# Editing a minibinder against a phage zinc finger protein

The target is a DNA-binding phage zinc finger domain-containing protein from Pseudonocardiaceae, or possibly one domain of it: MTPRQREEYRLSTYAEREQLREIAQTVPCPEPPLGCGRPADEPCVNRIGEPLKHMDHTSRLRRAQAAKDPS

The starting binder has 94 residues: HLYSLKELEREKATILDILDSVLIIMKVSKKNQRRARRYLSNAIDRLLNSESPYVSREQIFNAILNAAMAVLLPQGKSRDIIRDEVQIFFDDQM

A model of the two together, with the target as the first chain:
């Protein structure tokens, strides 16, 4: 894979990461150790309290998806 | 950068979350996500039961990478892209 192809891949996933982040932030993150406990509308944080740059915690995303798709 | 076995136990959820993030963004099926998680969980358990009292940051990274490759390489994904994604989430969360 060429450097140009790698960059094109990263650009193509950027919008999807933001959409997943928007979905995850509709709910609070699960408490440690599964998540970080941050409230809704706030980004997840790592162990030193820095906001995650790419995706929120996947446990949070799963919680948000379950809330939007009740059986 | 060395992790004690207690620290590795505490980080297990984070390590699995890194793998899950990669697999979600790379559109892996739920079935294969569960398979990869089992692969990684077993690899972590082997590290926890080793004779060494410490685990390196590189050993943790490679455990995640190997689990991701086990389900992504058969899908035809590039090894370079898989490594790049694991590195991104590893640096962000670890």
């Amino acid at each position: 894979m060429t450097p140009r192809q790698r960059e094109e891949y990263r650009l193509s996933t950027y919008a999807e990461r933001e959409q997943l982040r928007e979905i995850a932030q509709t709910v609070p993150c699960p408490e440690p150790p599964l998540g970080c406990g941050r409230p809704a509308d706030e980004p997840c944080v790592n162990r030193i309290g820095e906001p995650l740059k790419h995706m929120d915690h996947t446990s949070r995303l799963r919680r948000a998806q379950a809330a939007k798709d009740p059986s | 950068h060395l992790y004690s076995l207690k620290e590795l136990e505490r980080e297990k959820a984070t390590i699995l979350d890194i793998l899950d993030s990669v697999l979600i963004i790379m559109k892996v099926s739920k079935k294969n996500q569960r398979r990869a998680r089992r692969y990684l969980s077993n690899a972590i358990d082997r590290l926890l039961n080793s004779e060494s009292p410490y685990v390196s940051r590189e050993q943790i990274f490679n455990a995640i990478l190997n689990a991701a490759m086990a389900v992504l390489l058969p899908q035809g994904k590039s090894r370079d892209i898989i490594r790049d994604e694991v590195q991104i989430f590893f640096d962000d969360q670890m």

The site spans target helices carrying Arg6, Tyr9, Glu16, Arg17, Thr58 and Arg62, along with loops that include Pro33, Leu34 and the stretch from Leu52 to His57. The binder meets it with its first helix, the following loop and its fourth helix.

Every structure and binding effect described here is computed, not measured. Each variant is compared with the parent sequence, the best design so far. Residues belong to the binder unless marked as the target's.

## 1. What happens when two aspartates become neutral?

D17N with D92S is predicted to bind much worse. Asn17 keeps the aspartate's contacts with target His57 and Thr58. Asp92 lies along target Leu52, Lys53 and His54, hydrogen bonding to the backbone of the latter two, whereas serine keeps only the Lys53 bond. That weaker hold on the loop may contribute.

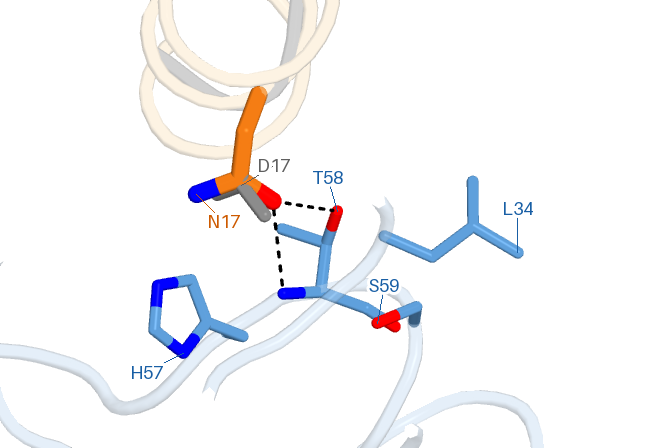
D17N near target His57 and Thr58, with the old side chain gray, the new one orange and target residues blue. Only one of the repeated predictions is pictured each time, with dashes for its possible hydrogen bonds; some don't hold up in repeat predictions, and the text doesn't count them.

## 2. Can the fourth helix take a proline and a glutamine?

E85P and F89Q, made with E11Q and S78T, rank lower. Glu85 and Glu11 give up salt bridges to target Arg17 and Arg47, respectively. Gln89 only grazes target His54 and Met55, where phenylalanine rested its ring. Proline can also strain a helix, so several causes are plausible.

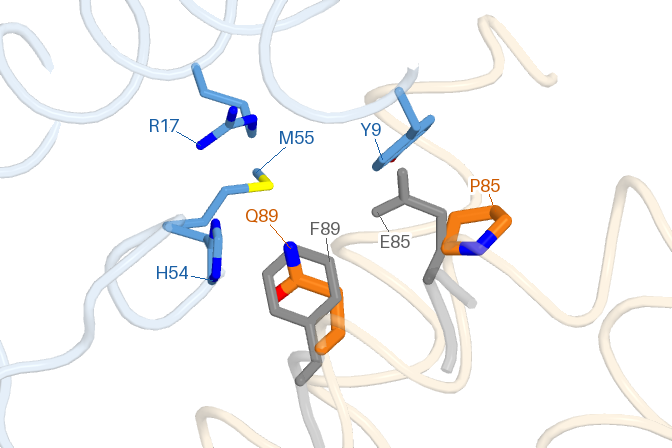
F89Q and E85P with target Tyr9, Arg17, His54 and Met55.

## 3. How does Asn17 fare beside a longer acid at 84?

D17N with D84E scores below the parent sequence. This time Asn17 loses the hydrogen bond to the target's Thr58 backbone. Asp84 pairs with target Arg6 and Arg10, while the longer glutamate pairs only with Arg6. Either loss could matter.

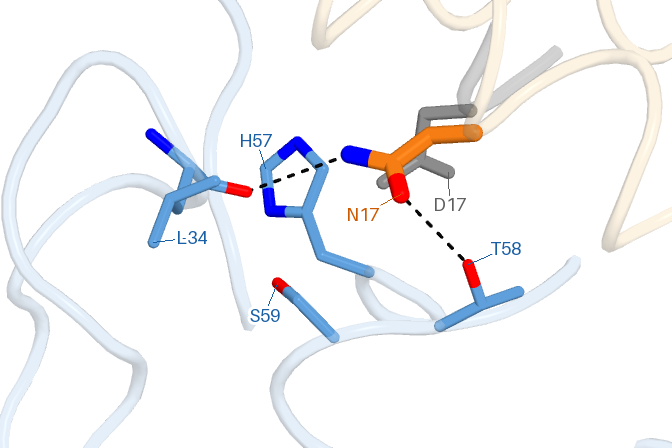
D17N beside target Leu34, His57, Thr58 and Ser59.

## 4. What if the binder's tail changes chemistry?

F89R, D92F and Q93E, together with I25V, are computed to be strongly unfavorable. The model cannot place this binder reliably, so its contacts are unknown. In the parent sequence, the three tail residues cover target Leu52 through Met55, and Ile25 also touches Met55. Disturbing them together may remove an anchor.

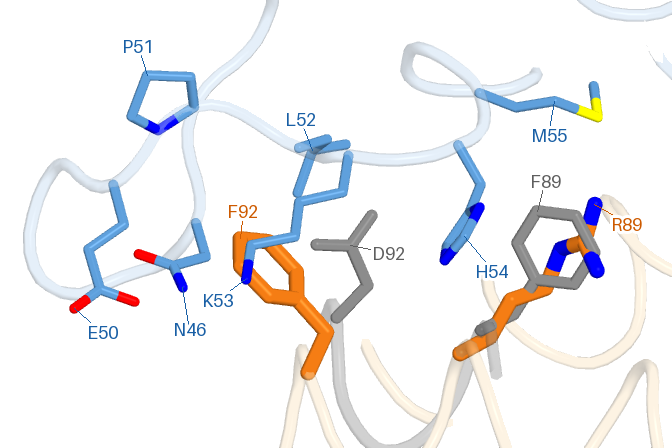
D92F and F89R near target Leu52 through Met55, in an uncertain pose.

## 5. What do leucine at 11 and glycine at 78 do?

E11L with S78G ranks about level with the parent sequence, which stays in place. Leu11 trades a salt bridge with target Arg47 for nonpolar contact with the same residue, and Gly78 loses a faint touch on target Met1. The salt bridge appears dispensable here.

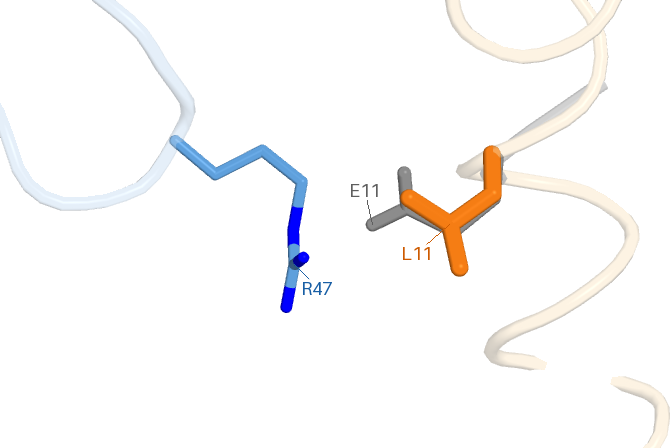
E11L beside target Arg47.

## 6. What comes of two tyrosines?

S78Y with F89Y is predicted to bind much better. Tyr78, in a loop, settles against target Met1, which serine hardly reaches. Tyr89 preserves the ring contact with target His54 and Met55 and adds a hydrogen bond to target Arg17, as its hydroxyl allows. Either could supply the gain, and both carry forward.

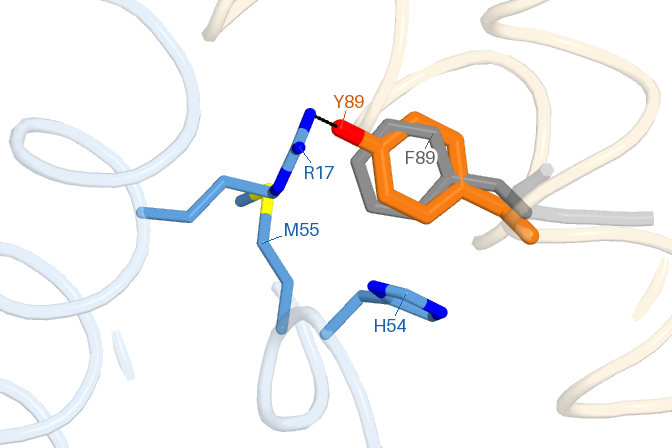
F89Y with target Arg17, His54 and Met55.

## 7. How do two serines combine with two larger side chains?

A13S, K27R, Y78W and D92S together are predicted to destabilize the complex. Ser13 hydrogen bonds to the target's Pro33 backbone, Arg27 keeps the salt bridge to target Glu16, and Trp78 extends to target Gln5. Ser92 again lets go of target Leu52 and His54, making it a likely contributor.

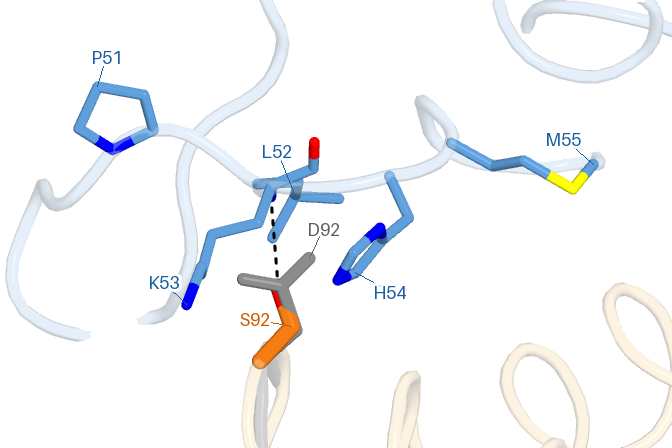
D92S along the target loop from Pro51 to Met55.

## 8. What follows from reshaping the loop after the first helix?

V22P and L23F, with T14L and I88G, rank higher, and the binder shifts its pose. Positions 14, 22 and 23 previously make no steady contact. Now Leu14 meets target Leu34, Pro22 rests on target Leu20 and Leu61, and Phe23 nestles among target Thr13, Glu16, Arg17, Leu20 and Met55.

Gly88 largely withdraws from target His54, which gains a hydrogen bond from Glu85, while Asp17 pairs with target Arg62. Burying more nonpolar surface plausibly helps, though no edit is isolated. All four enter the parent sequence.

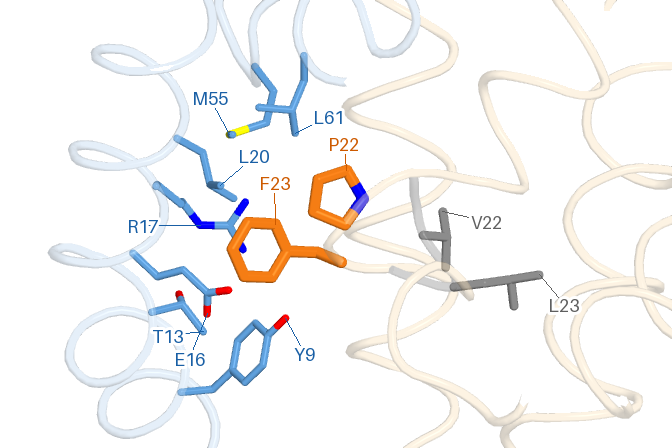
L23F and V22P near target Arg17, Leu20, Met55 and Leu61, with the old binder laid onto the new pose.

## 9. What if Leu11 is paired with a return to serine at 78?

E11L with Y78S is computed to be favorable, and both edits are kept. Leu11 gives up the salt bridge to target Arg47 and just brushes target Pro33. Ser78 drops tyrosine's contacts with target Met1 and Gln5, and Asp80 loses its pairing with target Arg6. These losses do not explain the gain.

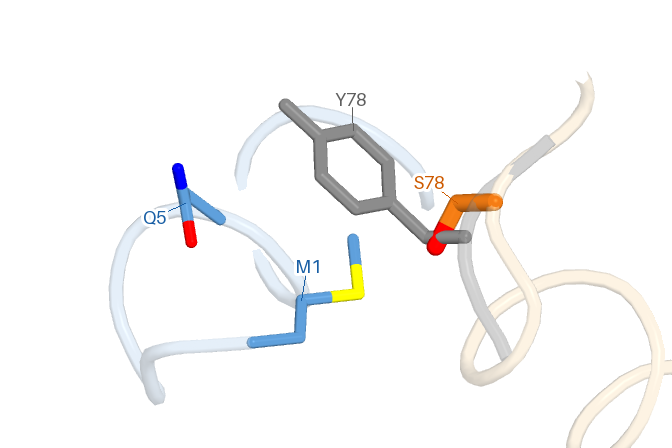
Y78S near target Met1 and Gln5.

## 10. Is there room for more bulk at 21 and 88?

S21L with G88S scores far below the parent sequence. Leu21 replaces a hydrogen bond to target Thr58 with contacts to target Met55, Thr58 and Leu61, and Ser88 touches target His54. The pose shifts, Pro22 leaves target Leu20 and Leu61, and Arg37 approaches the like-charged target Arg62. The new contacts seem to come at the expense of the loop's fit.

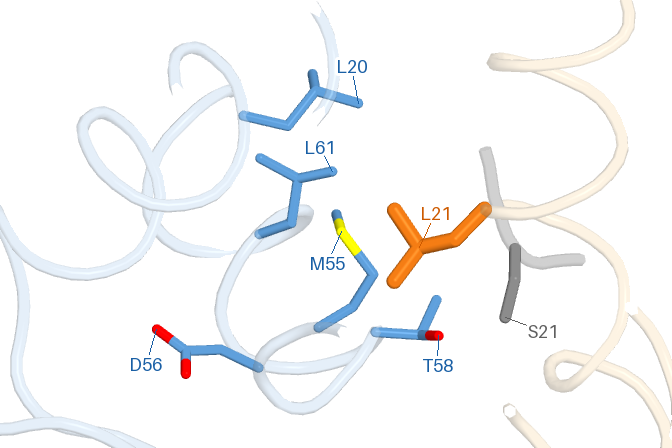
S21L among target Leu20, Met55, Thr58 and Leu61.

## 11. What about glycine at 21 and alanine at 88?

S21G with G88A is predicted to bind much worse. Gly21 cannot make serine's hydrogen bond to target Thr58, Ala88 meets target His54, and Pro22 again loses its contacts. With both larger and smaller replacements unseating the loop, Ser21 may help position it, although position 88 changes in both variants.

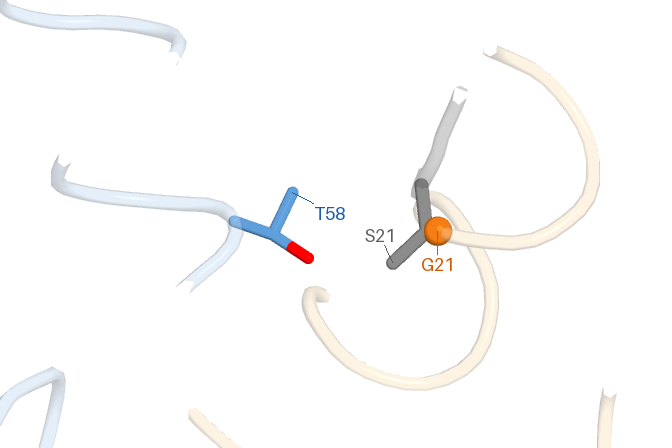
S21G beside target Thr58.

## 12. How do tyrosine at 14 and proline at 80 fit?

L14Y with D80P ranks far lower. Tyr14 covers target Pro33 as well as Leu34. Pro80 stays against target Met1 but loses aspartate's hydrogen bond to its backbone. That loss or proline's rigidity may matter, but the contacts do not clearly explain so large a drop.

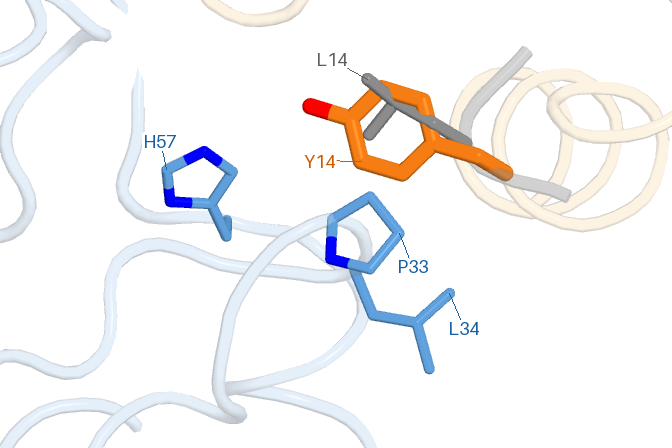
L14Y with target Pro33, Leu34 and His57.

## 13. What if the acid moves from 17 to 22?

D17F with P22D is predicted to destabilize the complex greatly. Phe17 touches target Leu34, Thr58 and Ser59 but forfeits the salt bridge to target Arg62. Asp22 makes no steady contact, and Phe23 loses target Thr13, Glu16 and Arg17. A charge probably suits the leucine patch under Pro22 poorly.

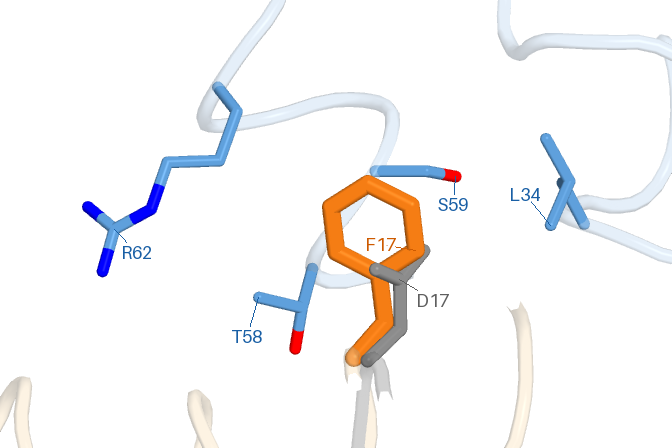
D17F near target Leu34, Thr58, Ser59 and Arg62.

## 14. Does the fourth helix accept larger residues at 81 and 88?

I81Y with G88T is computed to be strongly unfavorable. Tyr81 keeps isoleucine's contact with target Tyr9 but loses target Met1. Thr88 meets target His54, while Glu85 and Tyr89 lose their hold on it. In this pose, a side chain at 88 may get in its neighbors' way.

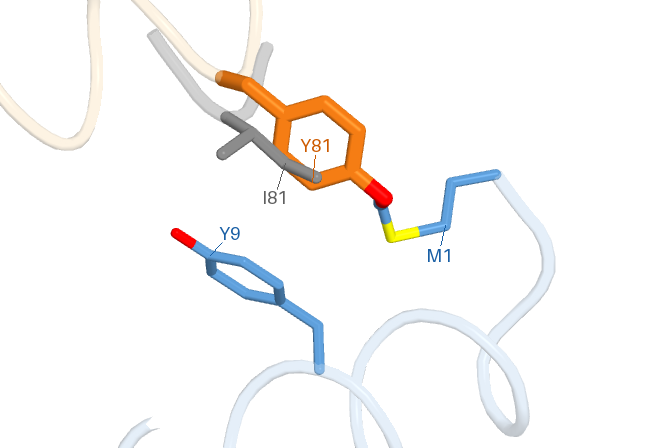
I81Y beside target Met1 and Tyr9.

## 15. What happens when three starting residues return?

L14T, F23L and G88I, made with E51G, score far below the parent sequence. Thr14 leaves target Leu34, and Leu23 keeps none of phenylalanine's steady contacts. Ile88 regains target His54 as Glu85 loses its hydrogen bonds to target Tyr9 and His54. Position 51 stays clear of the interface, so the reversions are the likelier cause.

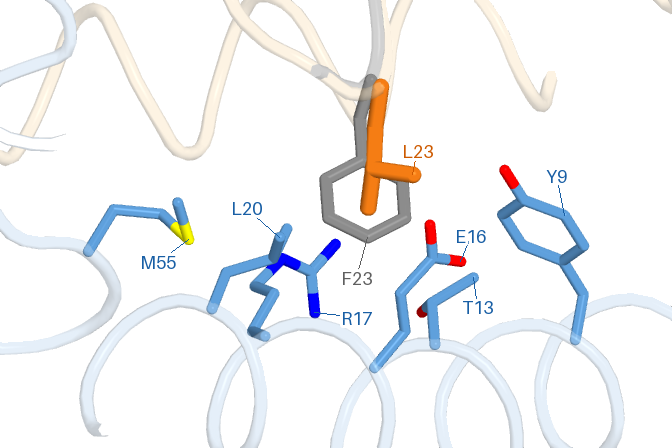
F23L with target Thr13, Glu16, Arg17, Leu20 and Met55.

## 16. Can the loop's aromatic ring sit at 26 instead?

F23L with M26F is predicted to bind much worse. Leu23 again has no steady contact, and Phe26 trades methionine's contact with target Leu61 for a glancing one with target Tyr9. Pro22 and Leu14 also come away from the target, suggesting that the ring at 23 supports the wider interface.

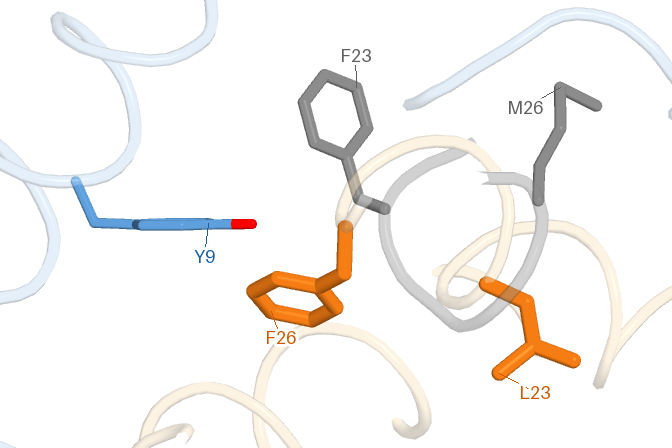
F23L and M26F with target Tyr9, the old binder laid onto the new pose.

## What does this target want from a binder?

Variant 9 is the best overall. It carries E11L, T14L, V22P, L23F, I88G and F89Y, ranks far higher than the start and has a confidently predicted interface.

Its sequence is: HLYSLKELERLKALILDILDSPFIIMKVSKKNQRRARRYLSNAIDRLLNSESPYVSREQIFNAILNAAMAVLLPQGKSRDIIRDEVQGYFDDQM

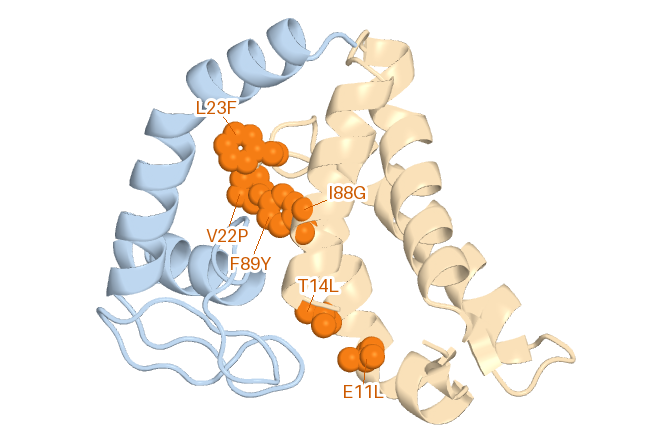
The final complex, with the target pale blue, the binder pale orange and side chains that differ from the start as orange spheres.

Since edits always come in groups, preferences at single positions are inferences. The predictions favor a nonpolar loop center, with Phe23 between target Arg17, Leu20 and Met55, and Pro22 and Met26 against target Leu61. Nearby, they favor a small hydrogen-bonding residue at 21 for target Thr58 and leucine at 14 for target Leu34.

Charge pairing surrounds this center: Asp17, Asp84 and Glu85 face target Arg62, Arg6 and Arg17, respectively, and Lys27 faces target Glu16. On the fourth helix, the predictions favor Ile81 against target Met1 and Tyr9, an aromatic at 89 over target His54 and Met55, and Asp92 bonding to that loop's backbone.

They disfavor shrinking Phe23 or Asp92, putting a charge at 22, removing the acid at 17, placing proline at 80 or 85, and adding a side chain at 88 once the loop is reshaped. Contacts from 11 and 78 appear optional, and a new contact seems to be of little use when it unseats the loop.